The target is a Roadblock/LAMTOR2 domain-containing protein from Puccinia.

Target sequence: MLLNIEGTTSLLAQVVTPKTFLAALITLDGRVVAFHIHPSAIVADEDEQSDGSDQAKIAAAIASGLWREDCYQRPFSSTSKTEVARELGQLRLNFTPPFLLVLVGKTGSVSIDTLSMKAQLLQDQLKGPFSNIVF

Starting minibinder sequence: SDVREHVRRLIRELEEAKRRGIDPEGAQNAIDLFRRILESEEFRILERRVPPEAVMELMDKLKGVGQDGSPELAFQILRKYAERAAQ

Predicted starting complex, target first:
């Protein structure tokens, strides 16, 4: 069975807080499959119509770029990565074939260990029997 | 037990952080989480079946999850460890 976008979004939302403010599942080339962003992190323009999708797209572009560079330099060893992108925050990337799982936390407010534990839990849920997405 | 005393020490450290104004909301979230953990069946299973050092390490890592305001996620992690230990 295949990923249900609504069910996947619900799983992503489990780990999202004001401090761990964005969770996304993306393709390796940087397209957003599903995301959830904490409302407090949404940057509203004067138009006030943002749902956070632009921020998710920026996160996906940065994450896919970081992953591509890492795989290019170390093609047989990359499975997870934590990186600070100063314009976005602290990123945790887990390879969840055929996708990347991306968590973003506020630098200095959430620990790398916390992001890693959240990412591992989501990755396990996406691979297990409940990843059939019929909820 | 040594593990319970470690958790109580974590609570005392978080109470001190709260008194000093260091992330007081996060500190309170973690305090609430650890009080709940101390009364949980999952924690009792870990106390009985897992080496104390490993349980203390897990508690140290769950502190951050509690400070991030993710208590249900922390319990999902705790339950997973307890289930593994029960096998």
């Amino acid at each position: 069975m295949l990923l249900n976008i609504e069910g996947t979004t619900s799983l992503l939302a489990q780990v999202v807080t004001p401090k761990t403010f964005l969770a996304a599942l993306i393709t390796l080339d940087g397209r957003v499959v599903a995301f959830h962003i904490h409302p407090s992190a949404i940057v509203a323009d004067e138009d006030e119509q943002s749902d956070g999708s632009d921020q998710a797209k920026i996160a996906a572009a940065i994450a896919s770029g970081l992953w591509r560079e890492d795989c290019y330099q170390r093609p047989f060893s990359s499975t997870s990565k934590t990186e600070v992108a100063r314009e976005l925050g602290q990123l945790r990337l887990n390879f969840t074939p055929p996708f990347l799982l991306v968590l973003v936390g506020k630098t200095g407010s959430v620990s790398i260990d916390t992001l890693s534990m959240k990412a591992q839990l989501l990755q396990d849920q996406l691979k297990g029997p409940f990843s059939n997405i019929v909820f | 037990s040594d593990v319970r005393e470690h958790v109580r020490r974590l609570i005392r450290e978080l109470e001190e952080a709260k008194r000093r104004g260091i992330d007081p909301e996060g500190a309170q979230n973690a305090i609430d989480l650890f009080r709940r953990i101390l009364e949980s069946e999952e924690f009792r299973i870990l106390e009985r079946r897992v080496p104390p050092e490993a349980v203390m390490e897990l508690m140290d890592k769950l502190k951050g999850v509690g400070q991030d305001g993710s208590p249900e996620l922390a319990f999902q992690i705790l339950r997973k460890y307890a289930e593994r230990a029960a096998q």

Every structure and outcome here is a computed prediction, and none has been checked by experiment.

## Trial 1: Position 61

We begin by swapping Lys61 to Ala in the binder's fourth helix, where the lysine lies against the target's Met117. The modelled interaction gets weaker. Alanine still reaches Met117, but a lone methyl probably covers that greasy side chain less well than lysine's long hydrocarbon stem. We keep the starting design as the baseline.

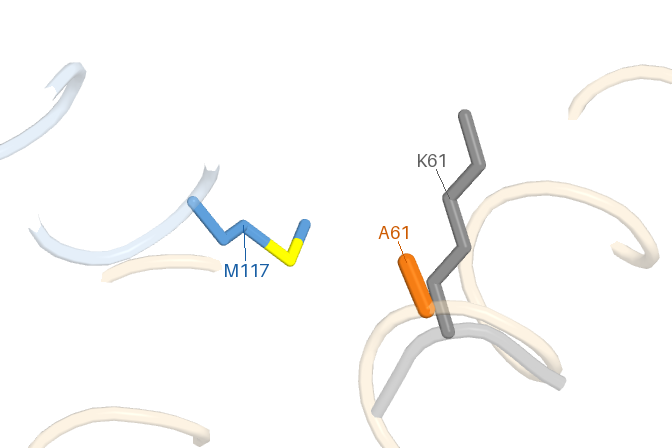
Lys61 to Ala beside the target's Met117, with the old side chain gray, the new one orange and the target's residues blue. Only one of the repeated predictions is pictured each time, with dashes for its possible hydrogen bonds; the description keeps to bonds found in a majority of the models.

## Trial 2: Position 64

Further along that helix, binder Gly64 just grazes the target's Thr114. We swap Gly64 to Val, and the design ranks far lower. It has no reliable docked arrangement, so we cannot read new contacts. A side chain that branches so near the backbone may simply not fit here.

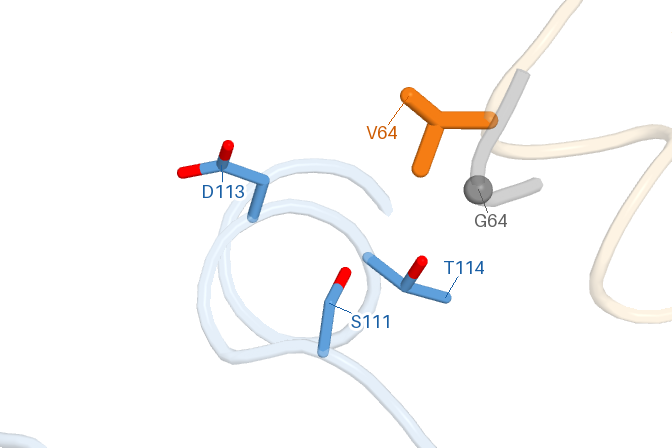
Gly64 to Val, with the target's Ser111, Asp113 and Thr114.

## Trial 3: Position 69

Next comes Gly69 to Ser, in the loop after the binder's fourth helix. The glycine only brushes the target's Thr17.

This variant is predicted to bind more tightly, and it becomes the baseline. Serine hydrogen-bonds to the target's Lys118. Binder Lys61, Val65 and Tyr81 gain packing against the target's Asp113, Thr114 and Met117 respectively, while binder Gln67 and Asp68 give up backbone hydrogen bonds. The hydroxyl plausibly helps the loop settle in a way that improves packing nearby.

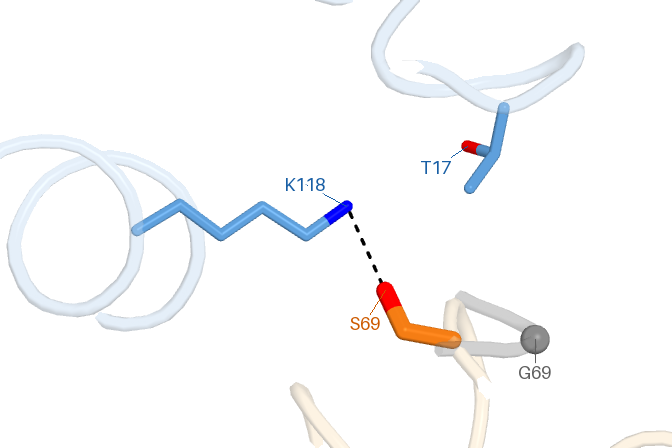
Gly69 to Ser, with the target's Thr17 and Lys118.

## Trial 4: Positions 58, 62 and 68

Here three swaps come together in the binder's fourth helix: Leu58 to Phe, Leu62 to Tyr and Asp68 to Gln. Both leucines skim the target's Met117. The aspartate hydrogen-bonds to the target's Thr17 and Thr20 and forms a salt bridge with its Lys118.

The modelled interaction gets much weaker. Both rings rest on Met117, but Gln68 shifts toward the target's Lys19, Ser109 and Val110, retaining only a backbone hydrogen bond to Lys118. Binder Ser69 also lets go of that lysine. Losing the aspartate's charged network is a likely cause, though we cannot separate it from the added bulk.

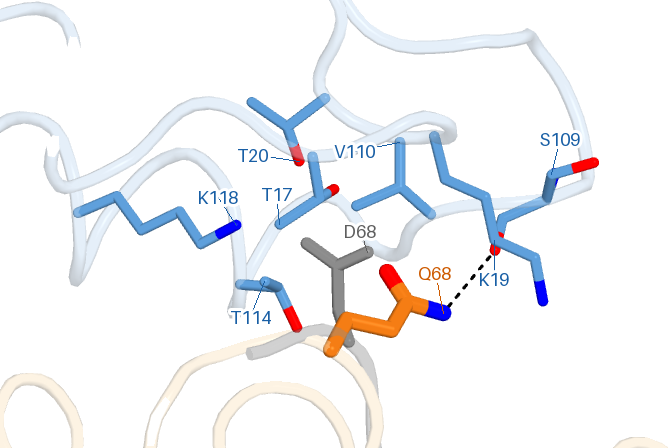
Asp68 to Gln, with target residues including Thr17, Lys19, Thr20 and Lys118.

## Trial 5: Position 64

We return to the binder glycine at the edge of the target's Thr114 and swap Gly64 to Met. The design ranks lower. Methionine reaches the target's Asp113, but a greasy chain is a poor partner for a carboxylate. Space is probably tight here, with flexible methionine accommodated more easily than valine.

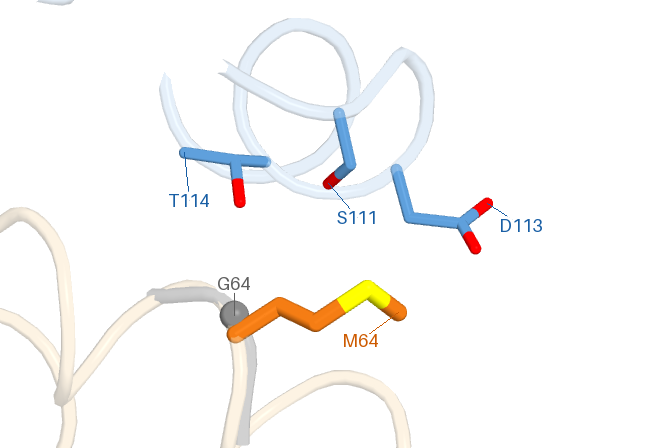
Gly64 to Met, with the target's Ser111, Asp113 and Thr114.

## Trial 6: Position 62

Now we swap Leu62 to Gln, at a binder position that scarcely meets the target's Met117. Predicted binding is essentially unchanged, and the baseline stays. Glutamine is just as peripheral, which suggests this site needs no hydrophobic side chain. Binder Ser69 loses its hydrogen bond to the target's Lys118, but binder Asp68 gains a backbone bond to it, perhaps compensating.

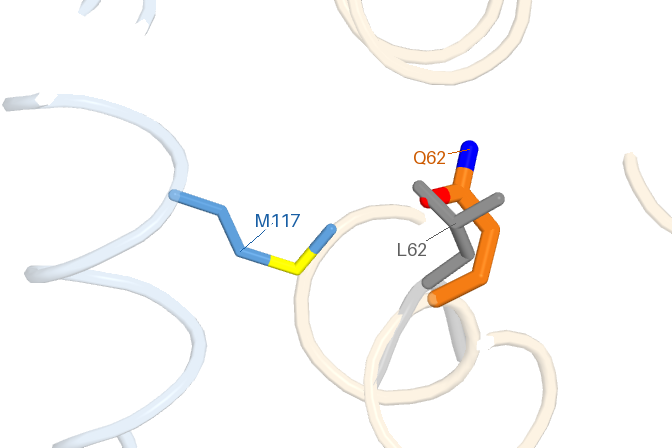
Leu62 to Gln, with the target's Met117.

## Trial 7: Position 61

In the baseline, binder Lys61 lies against the target's Asp113 as well as Met117. With Lys61 to Asn, the design is predicted to bind far more weakly. Asparagine keeps Met117 but loses Asp113. Like alanine, it is short and uncharged, so the site seems to favor lysine's reach, and possibly its positive tip near the aspartate.

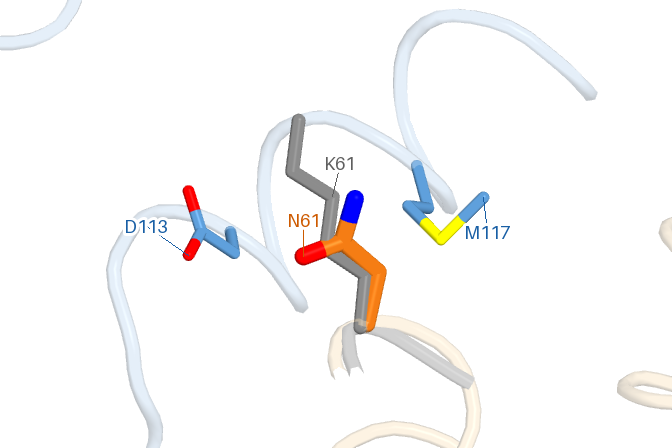
Lys61 to Asn, with the target's Asp113 and Met117.

## Trial 8: Position 58

Binder Leu58 sits at the fringe of the target's Met117, and the swap is Leu58 to Lys. The ranking holds about level, so we keep leucine. The lysine does lean on Met117, while binder Tyr81 loses its contact there and binder Leu73 leaves the target's Lys118. Gains and losses may roughly cancel.

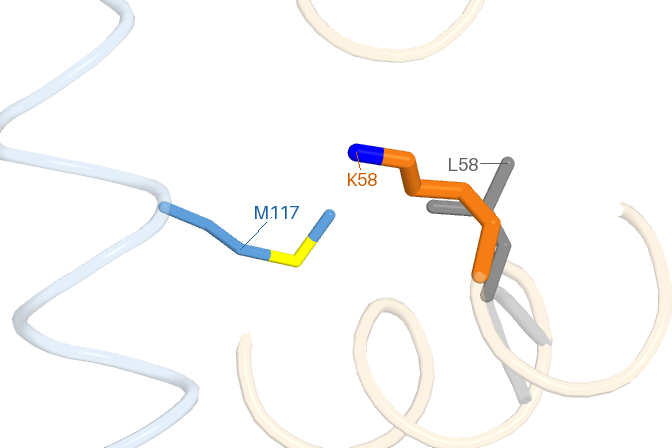
Leu58 to Lys, with the target's Met117.

## Trial 9: Position 62

What about Leu62 to Thr, again at the binder leucine that skims the target's Met117? The modelled interaction stays about the same, as does the baseline. Threonine hardly touches the methionine either, and binder Asp68 again picks up a backbone bond to the target's Lys118 as Ser69 releases it. Position 62 apparently contributes little directly.

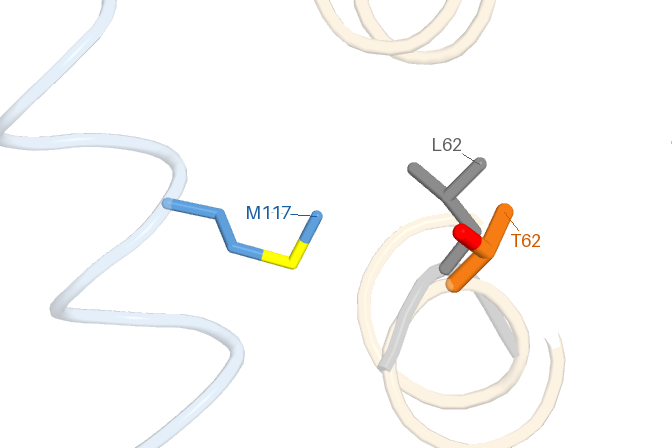
Leu62 to Thr, with the target's Met117.

## Trial 10: Position 69

Binder Ser69 hydrogen-bonds to the target's Lys118, and Ser69 to Ala removes its hydroxyl. The variant is predicted to bind more weakly. Alanine, like the original glycine, only brushes the target's Thr17, and a salt bridge between binder Arg84 and target Asp124 also disappears. The hydroxyl therefore seems to matter, although the swaps at position 62 suggest its particular bond can be traded for another.

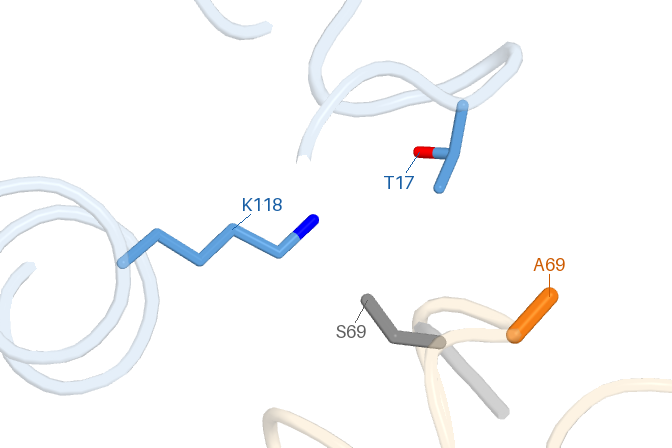
Ser69 to Ala, with the target's Thr17 and Lys118.

## Trial 11: Positions 61, 62 and 77

We combine Lys61 to Ser, Leu62 to Met and Ile77 to Thr. Binder Lys61 rests on the target's Asp113 and Met117, and Leu62 grazes Met117. Ile77, in the binder's fifth helix, covers the target's Met117 and Leu121.

The design ranks far lower, with no dependable binding arrangement. Shortening Lys61 has already proved costly, and threonine would offer the hydrophobic patch less than isoleucine does. Both may contribute, but this trial cannot divide the blame.

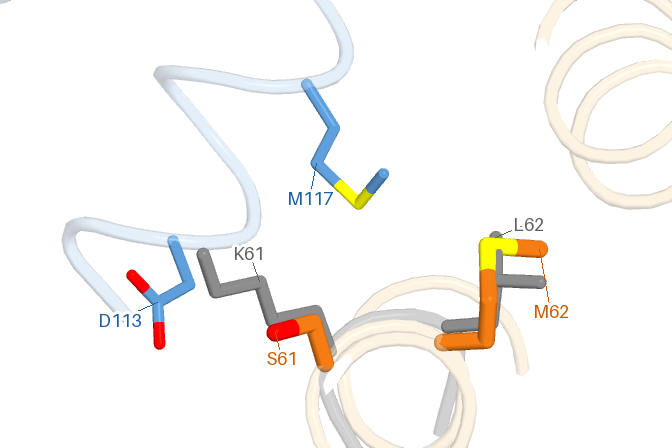
Lys61 to Ser and Leu62 to Met, laid onto the earlier design's pose, with the target's Asp113 and Met117.

## Trial 12: Positions 17, 73 and 80

These swaps are Ala17 to Glu, Leu73 to Ile and Lys80 to Gln. Ala17, in the binder's first helix, has no lasting contact with the target. In the fifth helix, Leu73 touches the target's Gln14, Val15, Lys118 and Leu121, and Lys80 lies on Leu121.

The modelled interaction gets stronger, and all three swaps enter the baseline. Binder Glu17 stays clear of the target, Ile73 narrows its contacts to Gln14 and Leu121, and Gln80 spans Leu121 and Asp124. Binder Asp68 adds a backbone hydrogen bond to the target's Lys118. The fifth helix may sit more comfortably, but no single swap can take the credit.

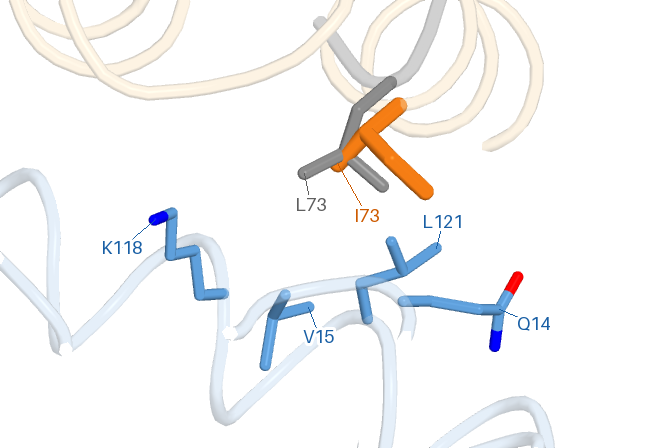
Leu73 to Ile, with the target's Gln14, Val15, Lys118 and Leu121.

## Trial 13: Position 80

Binder Gln80 now rests on the target's Leu121 and Asp124, and we reverse that swap alone: Gln80 to Lys. The design ranks about the same, so glutamine stays. Lysine makes only glancing contact with Asp124, and binder Arg84 loses its salt bridge there. Glutamine is therefore unlikely to explain the previous gain by itself.

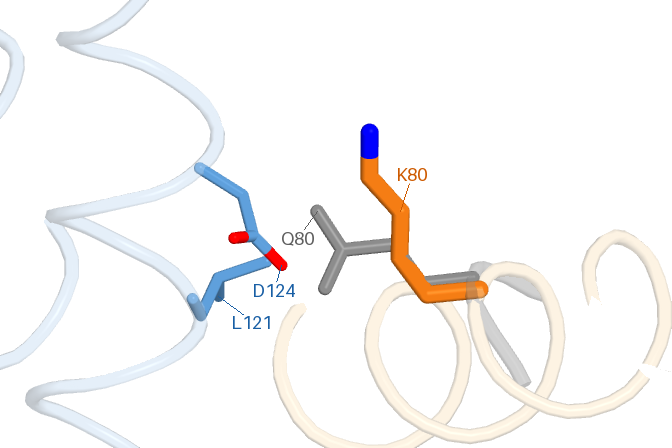
Gln80 to Lys, with the target's Leu121 and Asp124.

## Trial 14: Position 76

In the binder's fifth helix, Gln76 hydrogen-bonds to the target's Gln125. Swapping Gln76 to Tyr makes the modelled interaction weaker. The ring settles on the target's Leu121, but the hydrogen bond is gone, and binder Gln80 slips off the target's Asp124. Extra hydrophobic contact apparently does not replace a well-matched pair of amides.

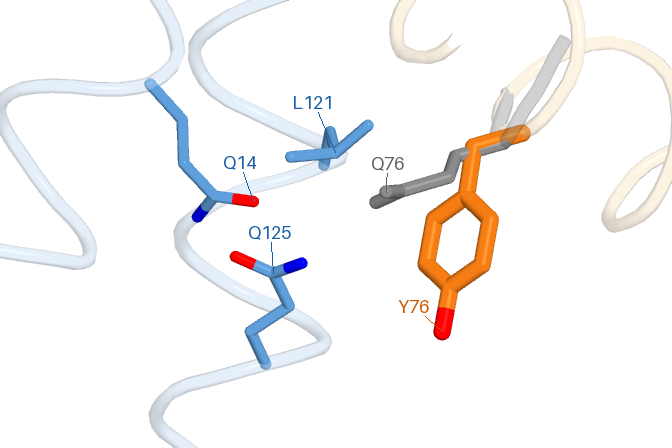
Gln76 to Tyr, with the target's Gln14, Leu121 and Gln125.

## Trial 15: Positions 69, 73 and 80

Now we make Ser69 to Gly, Ile73 to Leu and Gln80 to Lys together. Binder Ser69 bonds to the target's Lys118, Ile73 touches its Gln14 and Leu121, and Gln80 lies on its Leu121 and Asp124.

This design is predicted to bind far more weakly. Gly69 loses the bond, Leu73 moves onto the target's Val15 and Lys118, and Lys80 forms a salt bridge with Asp124. Binder Lys61 leaves the target's Asp113, and binder Tyr81 leaves Met117. Only Glu17 distinguishes this sequence from the start, so it evidently cannot sustain the gains alone. Since Lys80 by itself was neutral, positions 69 and 73 are the likelier causes.

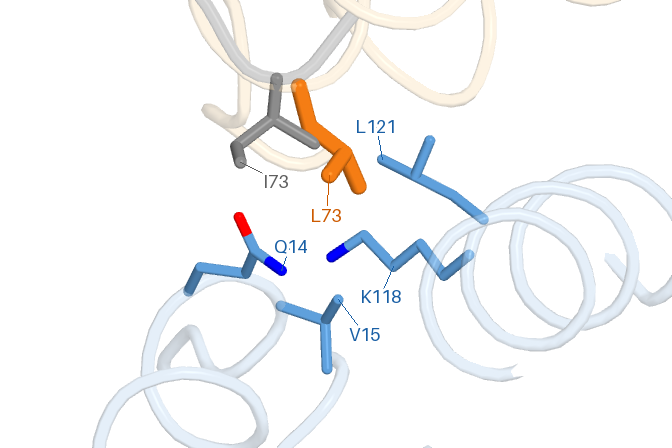
Ile73 to Leu, with the target's Gln14, Val15, Lys118 and Leu121.

## Trial 16: Positions 64, 73 and 76

Here we have Gly64 to Leu, Ile73 to Met and Gln76 to Ile. Binder Gly64 grazes the target's Thr114, Ile73 meets its Gln14 and Leu121, and Gln76 bonds to its Gln125.

The ranking falls a long way. Leu64 presses on the target's Asp113 and makes a backbone hydrogen bond to Thr114. Met73 trades Leu121 for Lys118, and Ile76 lies on Leu121 without the bond to Gln125. Bulk at 64 and losing the amide at 76 each echo earlier setbacks, though their shares here are unknown.

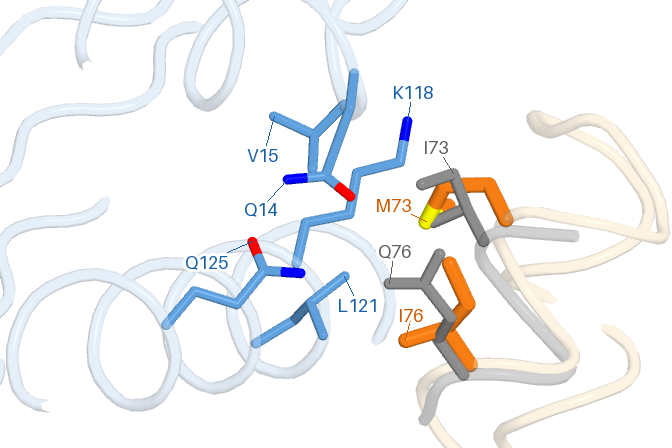
Ile73 to Met and Gln76 to Ile, with the target's Gln14, Val15, Lys118, Leu121 and Gln125.

## Trial 17: Position 74

Ala74, in the binder's fifth helix, makes no sustained contact with the target. We swap Ala74 to Gly, and the design ranks higher, becoming the baseline. Glycine does not touch the target either, but binder Gln76 gains packing against the target's Leu121. A small adjustment of the helix is possible, although the contacts do not really explain the gain.

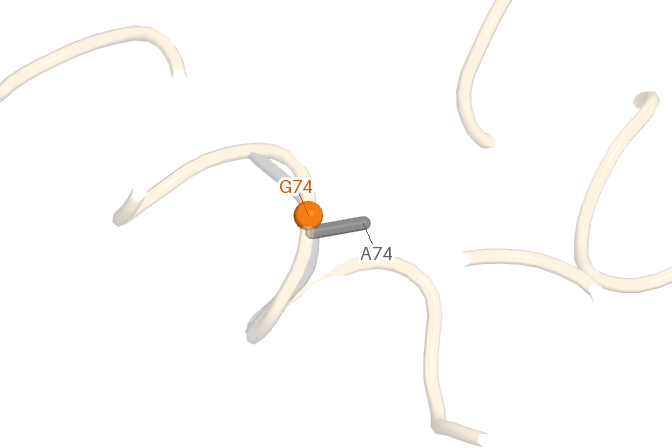
Ala74 to Gly, with no target residue close enough to be drawn.

## What this target wants

That baseline is the best design overall, carrying Ala17 to Glu, Gly69 to Ser, Leu73 to Ile, Ala74 to Gly and Lys80 to Gln. It ranks far higher than the start, and its interface is confidently predicted.

Final sequence: SDVREHVRRLIRELEEEKRRGIDPEGAQNAIDLFRRILESEEFRILERRVPPEAVMELMDKLKGVGQDSSPEIGFQILRQYAERAAQ

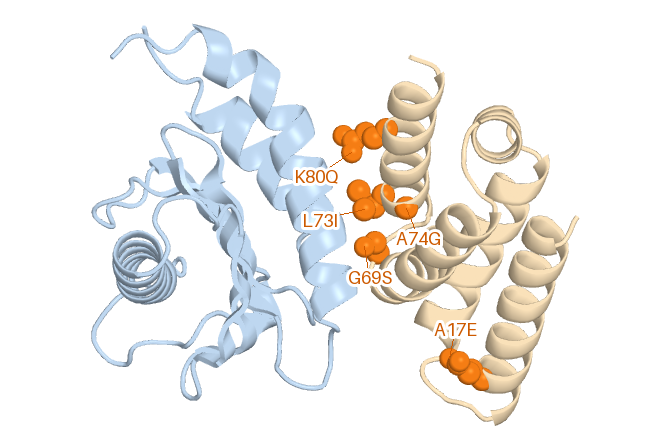
The whole final complex, with the target pale blue, the binder pale orange and the side chains that differ from the start as orange spheres.

The predictions favor hydrophobic cover over the target's Met117 and Leu121, supplied by binder Val65, Ile77, Tyr81 and the stem of a long lysine at 61. Beside that patch, they favor a polar anchor: binder Asp68 engaging the target's Thr17, Thr20 and Lys118, with a small hydroxyl-bearing serine at 69. Asp68 and Ile77 were only changed alongside other residues, so their individual importance is inferred.

Along the binder's fifth helix, the preference is for glutamine at 76, facing the target's Gln125, glycine at 74 and, less certainly, isoleucine at 73. Salt bridges from binder Asp23 to target Lys19 and from binder Arg84 to target Asp124 complete the modelled interface, though neither position was varied. Binder positions 58, 62 and 80 tolerate the polar alternatives tried singly.

The predictions argue against shortening binder Lys61, putting a bulky side chain on Gly64, removing the hydroxyl of Ser69, or trading the hydrogen bonds of Asp68 and Gln76 for extra packing.